The starting design is a 63-residue minibinder whose two helices and N-terminal loop lie against an ERCC4 domain-containing protein from Pseudomonadota.

Target: MPAPELQIRVDTRERGKLIKRLEQLEGVILTFVELEVGDYILPGGIVVEHKSATDLILSVVDESLWENVKKLGDTYDKVVYIVEGDPYTARFHQKALDIHRAMAHMTIAKDVSILPSPDADNSAMLIYLMGLAALERATREPPAS

Starting design: QRFFEGFTKEDLKQLREAFDQYTADERAYLEAYYGGRDYRGPYAKSRRSERQFDELFERLANR

Structure prediction before any mutation:
């Protein structure tokens, strides 16, 4: 069966391997838009924020994460962070408890989904598969009464 | 005031600034590479700023 057409809006500042990989996936149409916040917009009001593990760690400790989370949640119906790399590595000597607290708060208090990814190729695949799942969900939701 | 044990707020500001410089340099490299332009200068710059970040982190962590 042919793949459904998947429209993804991408922040104009996104460049690199992830974008190239997405462009190669069946049925994907990218529209580059200057976004105030967020990196990728999927069907159904879903925003994806692509963050390296290092950026996540620094964002937790300098507290800039919470402004980012608030802006995303105020703007979009569903927020997903893709964390590329392992935030628990010993590279920064960070305390795992602080990362646990941040992730727990994002997930439970802010209703943010957090997905791990090892690299840009897998991040692109996650975005694609979430996009397909969003399309499938939209076709299964009952029409408004 | 400390947010991580072993790092001050000023340490974290320095790390954030160095990381942001590396991120900007990597973006410039990738724009050149995937734009079909000469990427070697931008690539070398991104490698230098990554090393500067890693060295700053190690210096602060081993203090």
């Amino acid at each position: 069966m042919p793949a459904p057409e998947l429209q993804i809006r991408v922040d104009t500042r996104e460049r690199g391997k992830l974008i190239k990989r997405l462009e190669q996936l069946e049925g994907v149409i990218l529209t580059f838009v200057e976004l105030e916040v967020g990196d990728y917009i999927l069907p159904g009001g879903i925003v994806v924020e692509h963050k390296s593990a290092t950026d996540l760690i620094l964002s937790v400790v300098d507290e800039s994460l919470w402004e980012n989370v608030k802006k995303l949640g105020d703007t979009y119906d569903k927020v997903v962070y893709i964390v590329e790399g392992d935030p628990y590595t010993a590279r920064f000597h960070q305390k795992a408890l602080d990362i646990h607290r941040a992730m727990a708060h994002m997930t439970i208090a802010k209703d943010v989904s957090i997905l791990p990814s090892p690299d840009a190729d897998n991040s692109a695949m996650l975005i694609y598969l979430m996009g397909l799942a969003a399309l499938e969900r939209a076709t299964r939701e009952p029409p408004a009464s | 005031q400390r947010f991580f044990e072993g790092f001050t707020k000023e340490d974290l500001k320095q790390l954030r600034e160095a990381f942001d410089q590396y991120t900007a340099d990597e973006r410039a490299y990738l724009e050149a590479y995937y734009g079909g332009r000469d990427y070697r200068g931008p690539y070398a710059k991104s490698r230098r700023s990554e090393r500067q970040f890693d060295e700053l982190f190690e210096r602060l962590a081993n203090r």

The binder's first helix runs from the target's V61, past an acidic and partly nonpolar helix around D55 and L58, to the region around R15 and K17. Its second helix meets the target loop carrying R91 and F92. Every structure and outcome here is a computed estimate, and nothing has been measured. Each step changes the baseline, the best design so far.

## Step 1: F19S and Y34W

Binder F19 rests on target T54, D55 and L58, and binder Y34 on target G16, K17 and K20. What happens with F19S and Y34W?

The pair is predicted to diminish binding, and the binder has no reliable placement. Serine probably leaves the surface around target L58 uncovered, though the bulkier tryptophan may also matter.

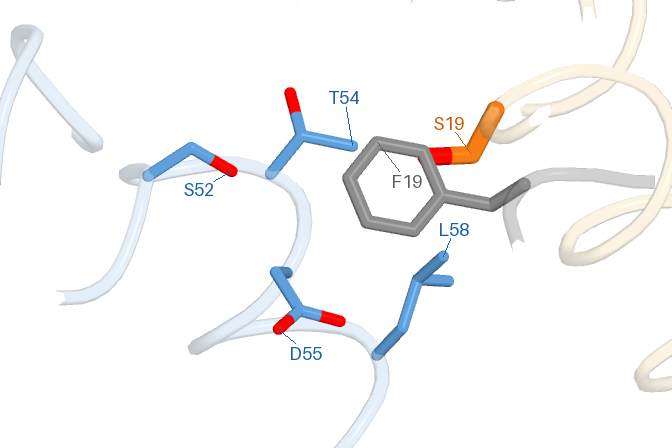
F19S beside target T54, D55 and L58, with the old side chain gray, the new one orange and target residues blue. Here and below, any dashes link polar atoms that lie close in one sampled model; the text follows the consensus of the predictions, so the two can differ.

## Step 2: F3I and R16T

Binder F3 touches target E63, while binder R16 forms salt bridges with target D55 and D62 and a hydrogen bond with S59. How do F3I and R16T fare?

Predicted binding falls, and the pose becomes uncertain. Short, neutral threonine cannot replace arginine's charge pairing, a plausible cause.

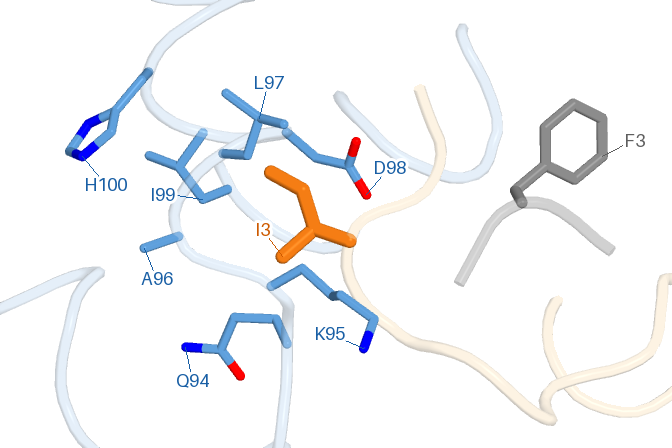
F3I, laid onto the earlier pose, near target Q94 through H100.

## Step 3: E31Y, Y34L and F57Y

Binder E31 pairs with target R15, Y34 covers target G16 and K17, and F57 leans on target R91 and F92. What follows from E31Y, Y34L and F57Y?

Together they are predicted to diminish binding. With no dependable pose, the cause stays unclear, though added bulk at 31 or the missing ring at 34 could contribute.

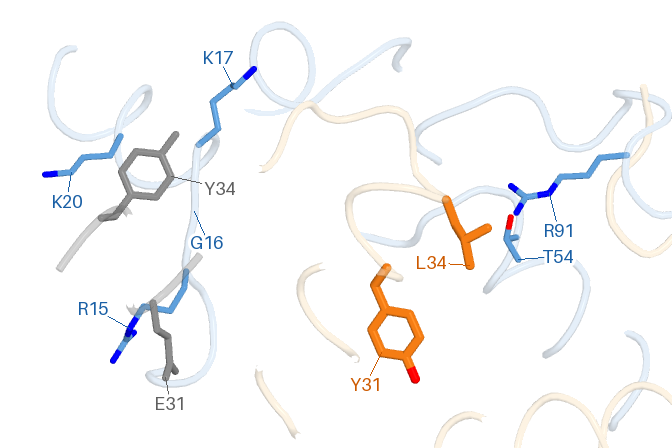
E31Y and Y34L, laid onto the earlier pose, near target R15, G16, K17 and K20.

## Step 4: F19L and D54E

Binder F19 covers target T54, D55 and L58, and binder D54 forms a salt bridge with target R91. What do F19L and D54E do?

The model expects weaker binding and cannot settle on a placement. Both changes keep the chemical class, so shape and reach may matter here.

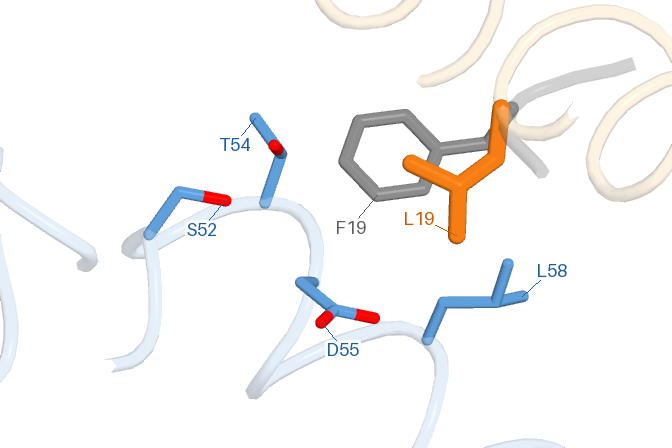
F19L beside target T54, D55 and L58.

## Step 5: R16W and E31W

Binder R16 pairs with target D55 and D62, and binder E31 with target R15. How does the interface respond to R16W and E31W?

They are predicted to diminish binding, leaving no clear pose. The large, neutral rings give up the salt bridges and may crowd these polar sites.

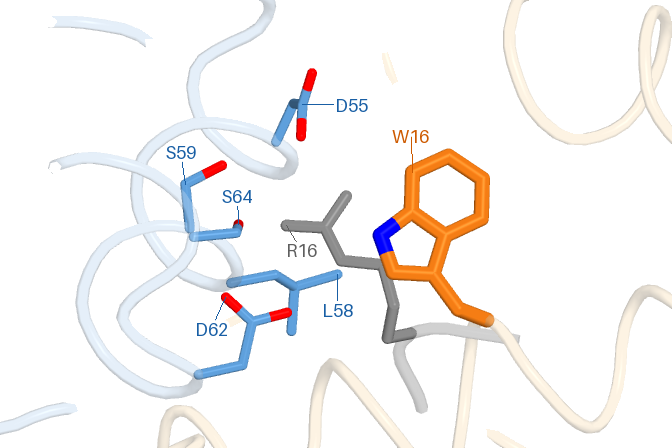
R16W, laid onto the earlier pose, near target D55, S59 and D62.

## Step 6: F3K, F4L and F53L

Binder F3 meets target E63, F4 sits among target I57, V61, Q94 and D98, and F53 touches target T54, L58 and F92. What comes of F3K, F4L and F53L?

This set is predicted to boost binding and becomes the baseline. The pose shifts: binder K3 lies against target H93, L4 contacts target V61 and F92 and makes a backbone hydrogen bond with H93, and L53 rests on target F92. Binder R2 also reaches target R91 and F92, despite sharing R91's charge. Shedding the rings may let the binder settle against this loop, though no single change can claim the gain.

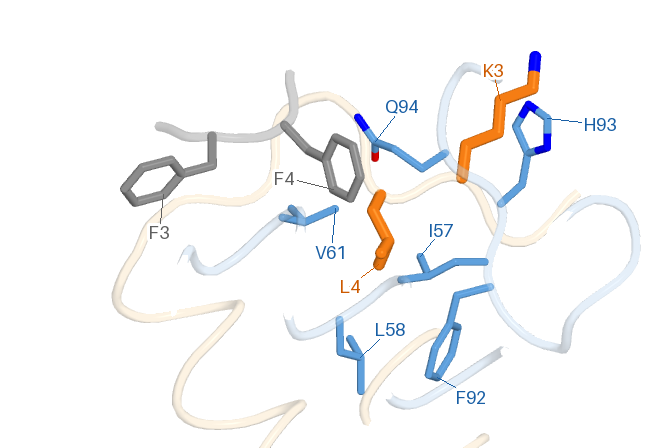
F4L and F3K, with the old binder laid onto the new pose, near target V61, F92 and H93.

## Step 7: L53E and F57V

Binder L53 and F57 both lie against target F92. Where do L53E and F57V lead?

Predicted binding drops sharply, and no trustworthy pose emerges. A charge and a shorter side chain probably make poor cover for an aromatic ring.

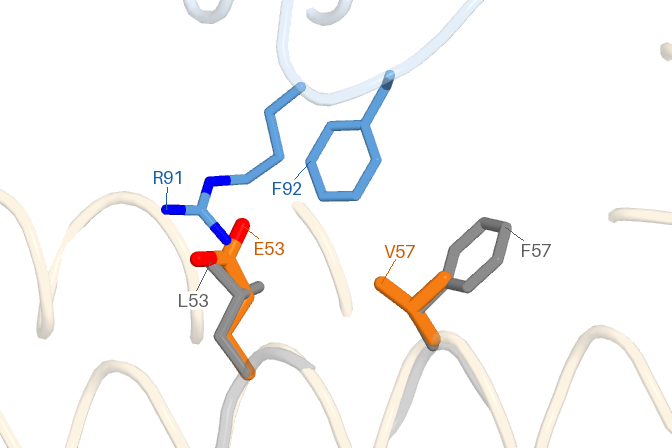
L53E and F57V, laid onto the earlier pose, near target R91 and F92.

## Step 8: F19I and R27D

Binder F19 still sits on target T54, D55 and L58, and binder R27 now pairs with target E14. What about F19I and R27D?

They are predicted to diminish binding greatly, with the placement left unresolved. Aspartate would likely repel target E14, and isoleucine lacks phenylalanine's broad face.

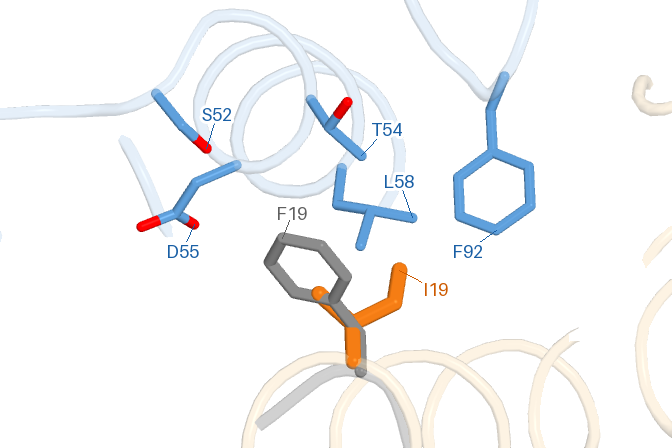
F19I, laid onto the earlier pose, near target T54, D55 and L58.

## Step 9: L30D and E31A

Binder L30 only grazes target G16, and binder E31 now rests on target R15 without a salt bridge. What is the effect of L30D and E31A?

The pair is predicted to boost binding greatly, and both changes carry forward. Binder D30 sits against target G16 and hydrogen bonds to the backbone of K17, while A31 keeps contact with target R15. Aspartate suits exposed backbone NH groups near a helix start, and alanine may allow a close approach.

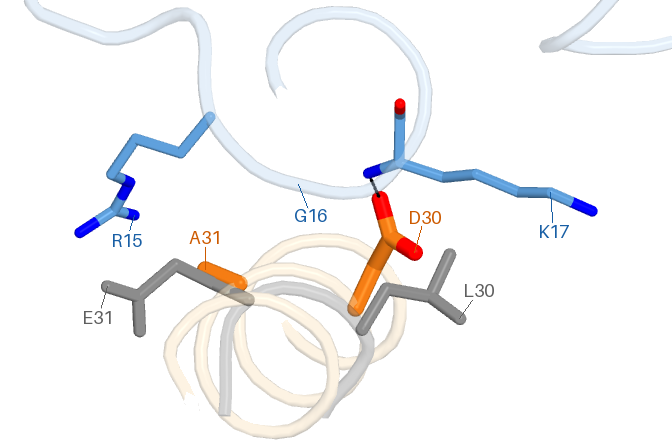
E31A and L30D beside target R15, G16 and K17.

## Step 10: Y22W and F57Y

Binder Y22 just brushes target R91, and binder F57 contacts target F92. How do Y22W and F57Y compare?

They are predicted to boost binding and join the baseline. Binder W22 now lies against target R91, and Y57 stays on target F92. Tryptophan's broad ring is a good partner for arginine and may explain the gain. F57Y also appeared in step 3, so its own effect is uncertain.

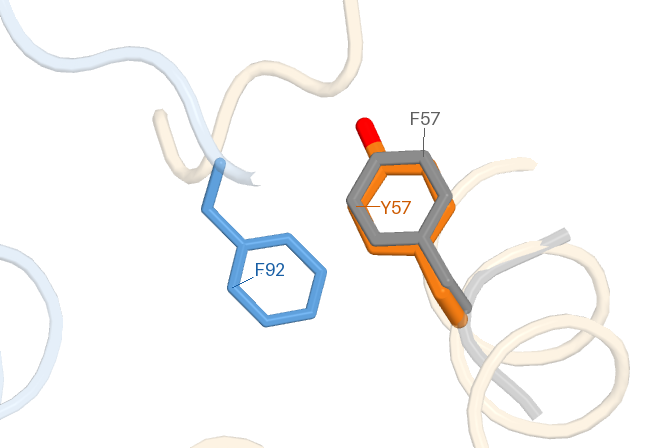
F57Y beside target F92.

## Step 11: W22Y and D54G

Binder W22 leans on target R91, and binder D54 pairs with its charge. What do W22Y and D54G bring?

Modelled binding falls steeply, and the binder finds no definite position. Target R91 presumably loses both ring cover and an acidic partner, and glycine may loosen the helix.

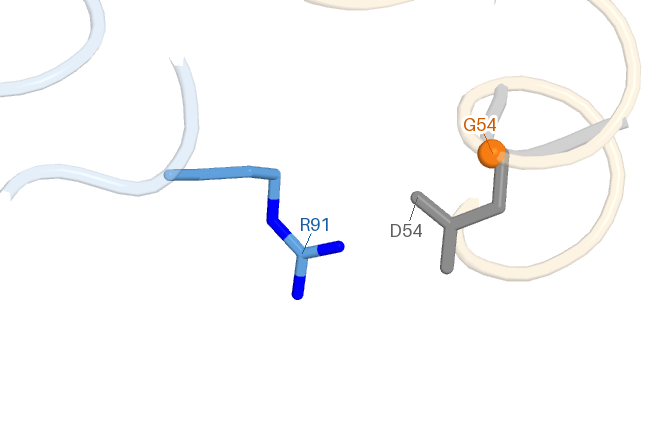
D54G, laid onto the earlier pose, near target R91.

## Step 12: R47D and D54A

Binder R47 has no consistent target contact, while D54 pairs with target R91. What results from R47D and D54A?

A large loss of binding is predicted, with no reliable pose. Alanine suits helices, so the missing salt bridge is the likelier cause, although R47D could act indirectly.

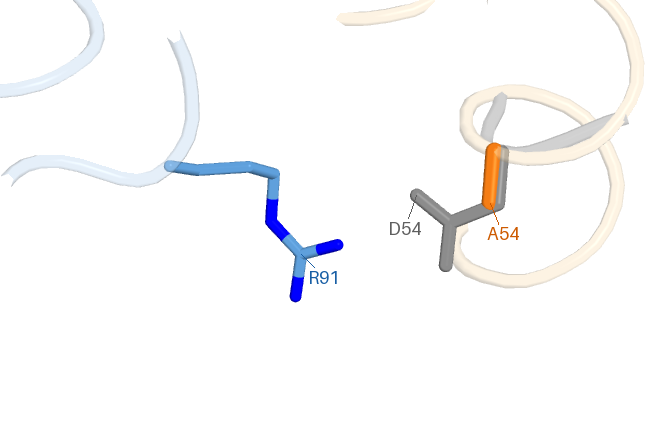
D54A, laid onto the earlier pose, near target R91.

## Step 13: Q1E and R2Y

Binder Q1 touches target H93. Binder R2 lies along target R91 and F92, close to R91's like charge, and shares a backbone hydrogen bond with H93. How do Q1E and R2Y turn out?

They are predicted to diminish binding. Binder E1 still touches target H93, and Y2 keeps the packing and adds a backbone hydrogen bond to target R91. Elsewhere, binder L4 gains target L58 and F19 gains target F92, while binder L15 and Y57 lose those same partners, respectively. These contacts do not clearly explain the decline.

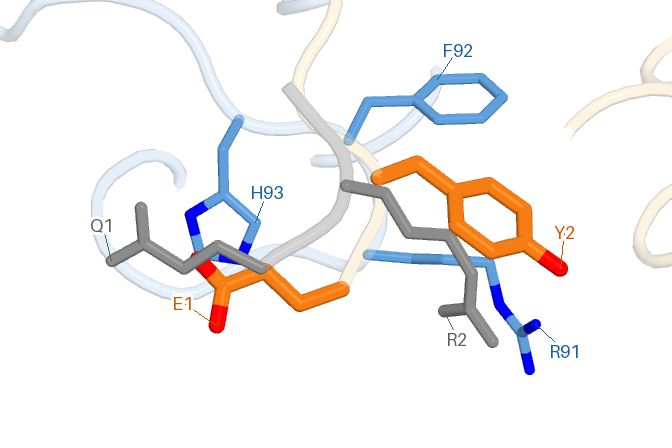
R2Y and Q1E beside target R91, F92 and H93.

## Step 14: Q1H and L53S

Binder Q1 rests on target H93, and L53 on target F92. What happens under Q1H and L53S?

Expected binding is much weaker. Binder H1 keeps its contact, but S53 trades target F92 for a hydrogen bond to R91, and binder R2, W22 and E50 stop packing against that arginine. The new bond seems a poor exchange for this packing.

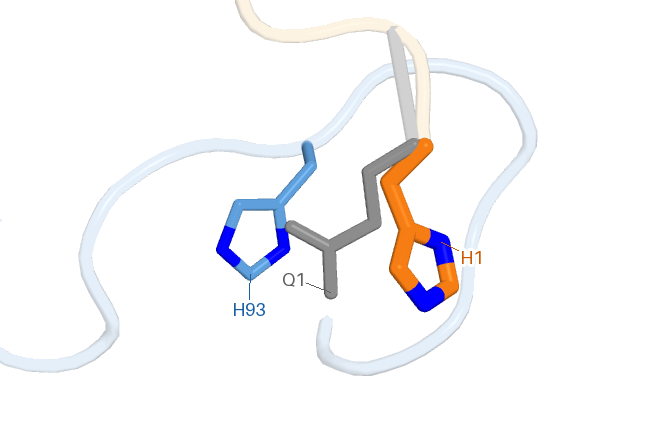
Q1H beside target H93.

## Step 15: R2V and D54W

Binder R2 runs along target R91 and F92, and D54 balances R91's charge. What follows R2V and D54W?

The pair is predicted to diminish binding severely. Binder V2 hydrogen bonds through its backbone to target R91 and H93 but packs only against F92. Binder W54 covers target R91 and F92 without a salt bridge, while binder W22 loses target R91 and L15 loses target L58 and F92. The new ring may displace better contacts.

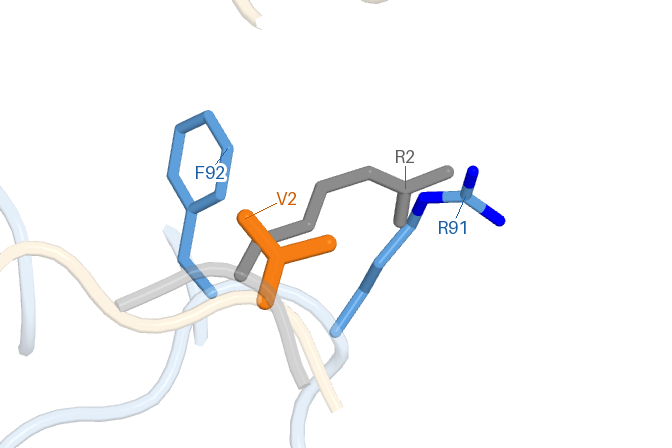
R2V beside target R91 and F92.

## Step 16: Q1N and R2N

Binder Q1 and R2 lie along the target loop from R91 to H93. What do Q1N and R2N do there?

Predicted binding declines sharply. Binder N1 has no lasting contact, and N2 moves to target Q94 and K95, giving up the backbone bond with H93. The shorter side chains probably fail to keep the binder's tail in register.

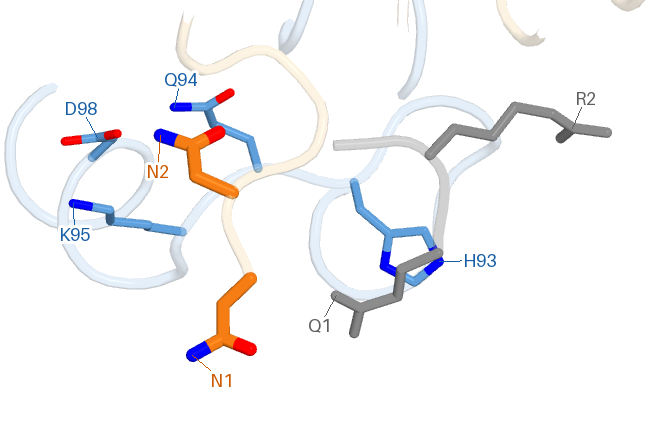
R2N and Q1N, with the old binder laid onto the new pose, near target H93, Q94 and K95.

## Step 17: R16K and L53I

Binder R16 links target D55, S59 and D62, and binder L53 touches target F92. How do R16K and L53I fare?

They are predicted to diminish binding greatly. Binder K16 keeps the salt bridge to target D55 but loses the one to D62 and the hydrogen bond to S59. Binder I53 stays on target F92, yet binder R2 and W22 leave target R91. Binder K9 gains a salt bridge to target E63, while binder D20 nears the like-charged target D55. Lysine probably cannot span the site as arginine's forked tip does, and isoleucine's branching may also disturb the fit.

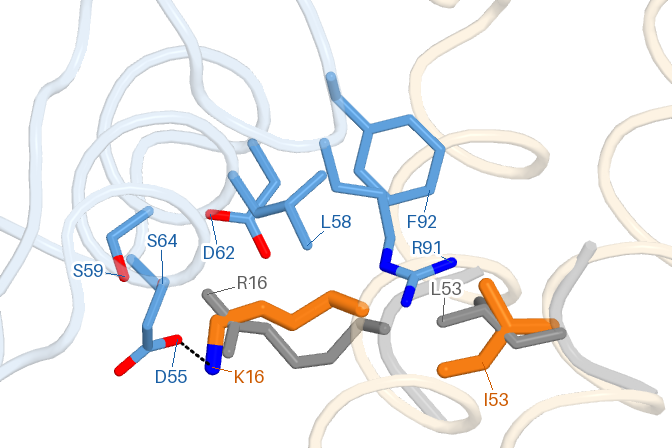
R16K and L53I beside target D55, S59, D62, R91 and F92.

## What the predictions favor

The best design comes from step 10 and carries F3K, F4L, Y22W, L30D, E31A, F53L and F57Y. It is predicted to bind far better than the start, with a confidently modelled interface.

Final design: QRKLEGFTKEDLKQLREAFDQWTADERAYDAAYYGGRDYRGPYAKSRRSERQLDELYERLANR

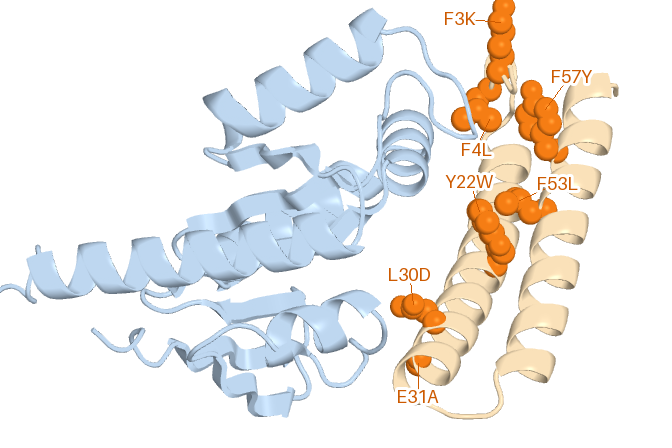
The final complex, target pale blue and binder pale orange, with side chains that differ from the start as orange spheres.

Changes were always made in groups, so preferences at single positions are inferences. On the target's acidic helix, the predictions favor arginine at binder position 16 to span D55, S59 and D62, with phenylalanine at 19 and leucines at 4, 12 and 15 covering the surface around L58 and V61.

Target R91 appears to want tryptophan at binder position 22 and acidic partners, aspartate at 54 and glutamate at 50. Target F92 suits leucine at 53 and an aromatic ring at 57, while binder Q1 and R2 hold the tail along H93. Near target E14 through K17, the favored binder residues are arginine at 27, aspartate at 30, alanine at 31 and tyrosine at 34.

The predictions argue against large rings at binder positions 16, 31 and 54, smaller residues at 19 and polar ones at 53. Even conservative swaps at 16 and 54 deserve caution, since keeping the charge may not keep the geometry.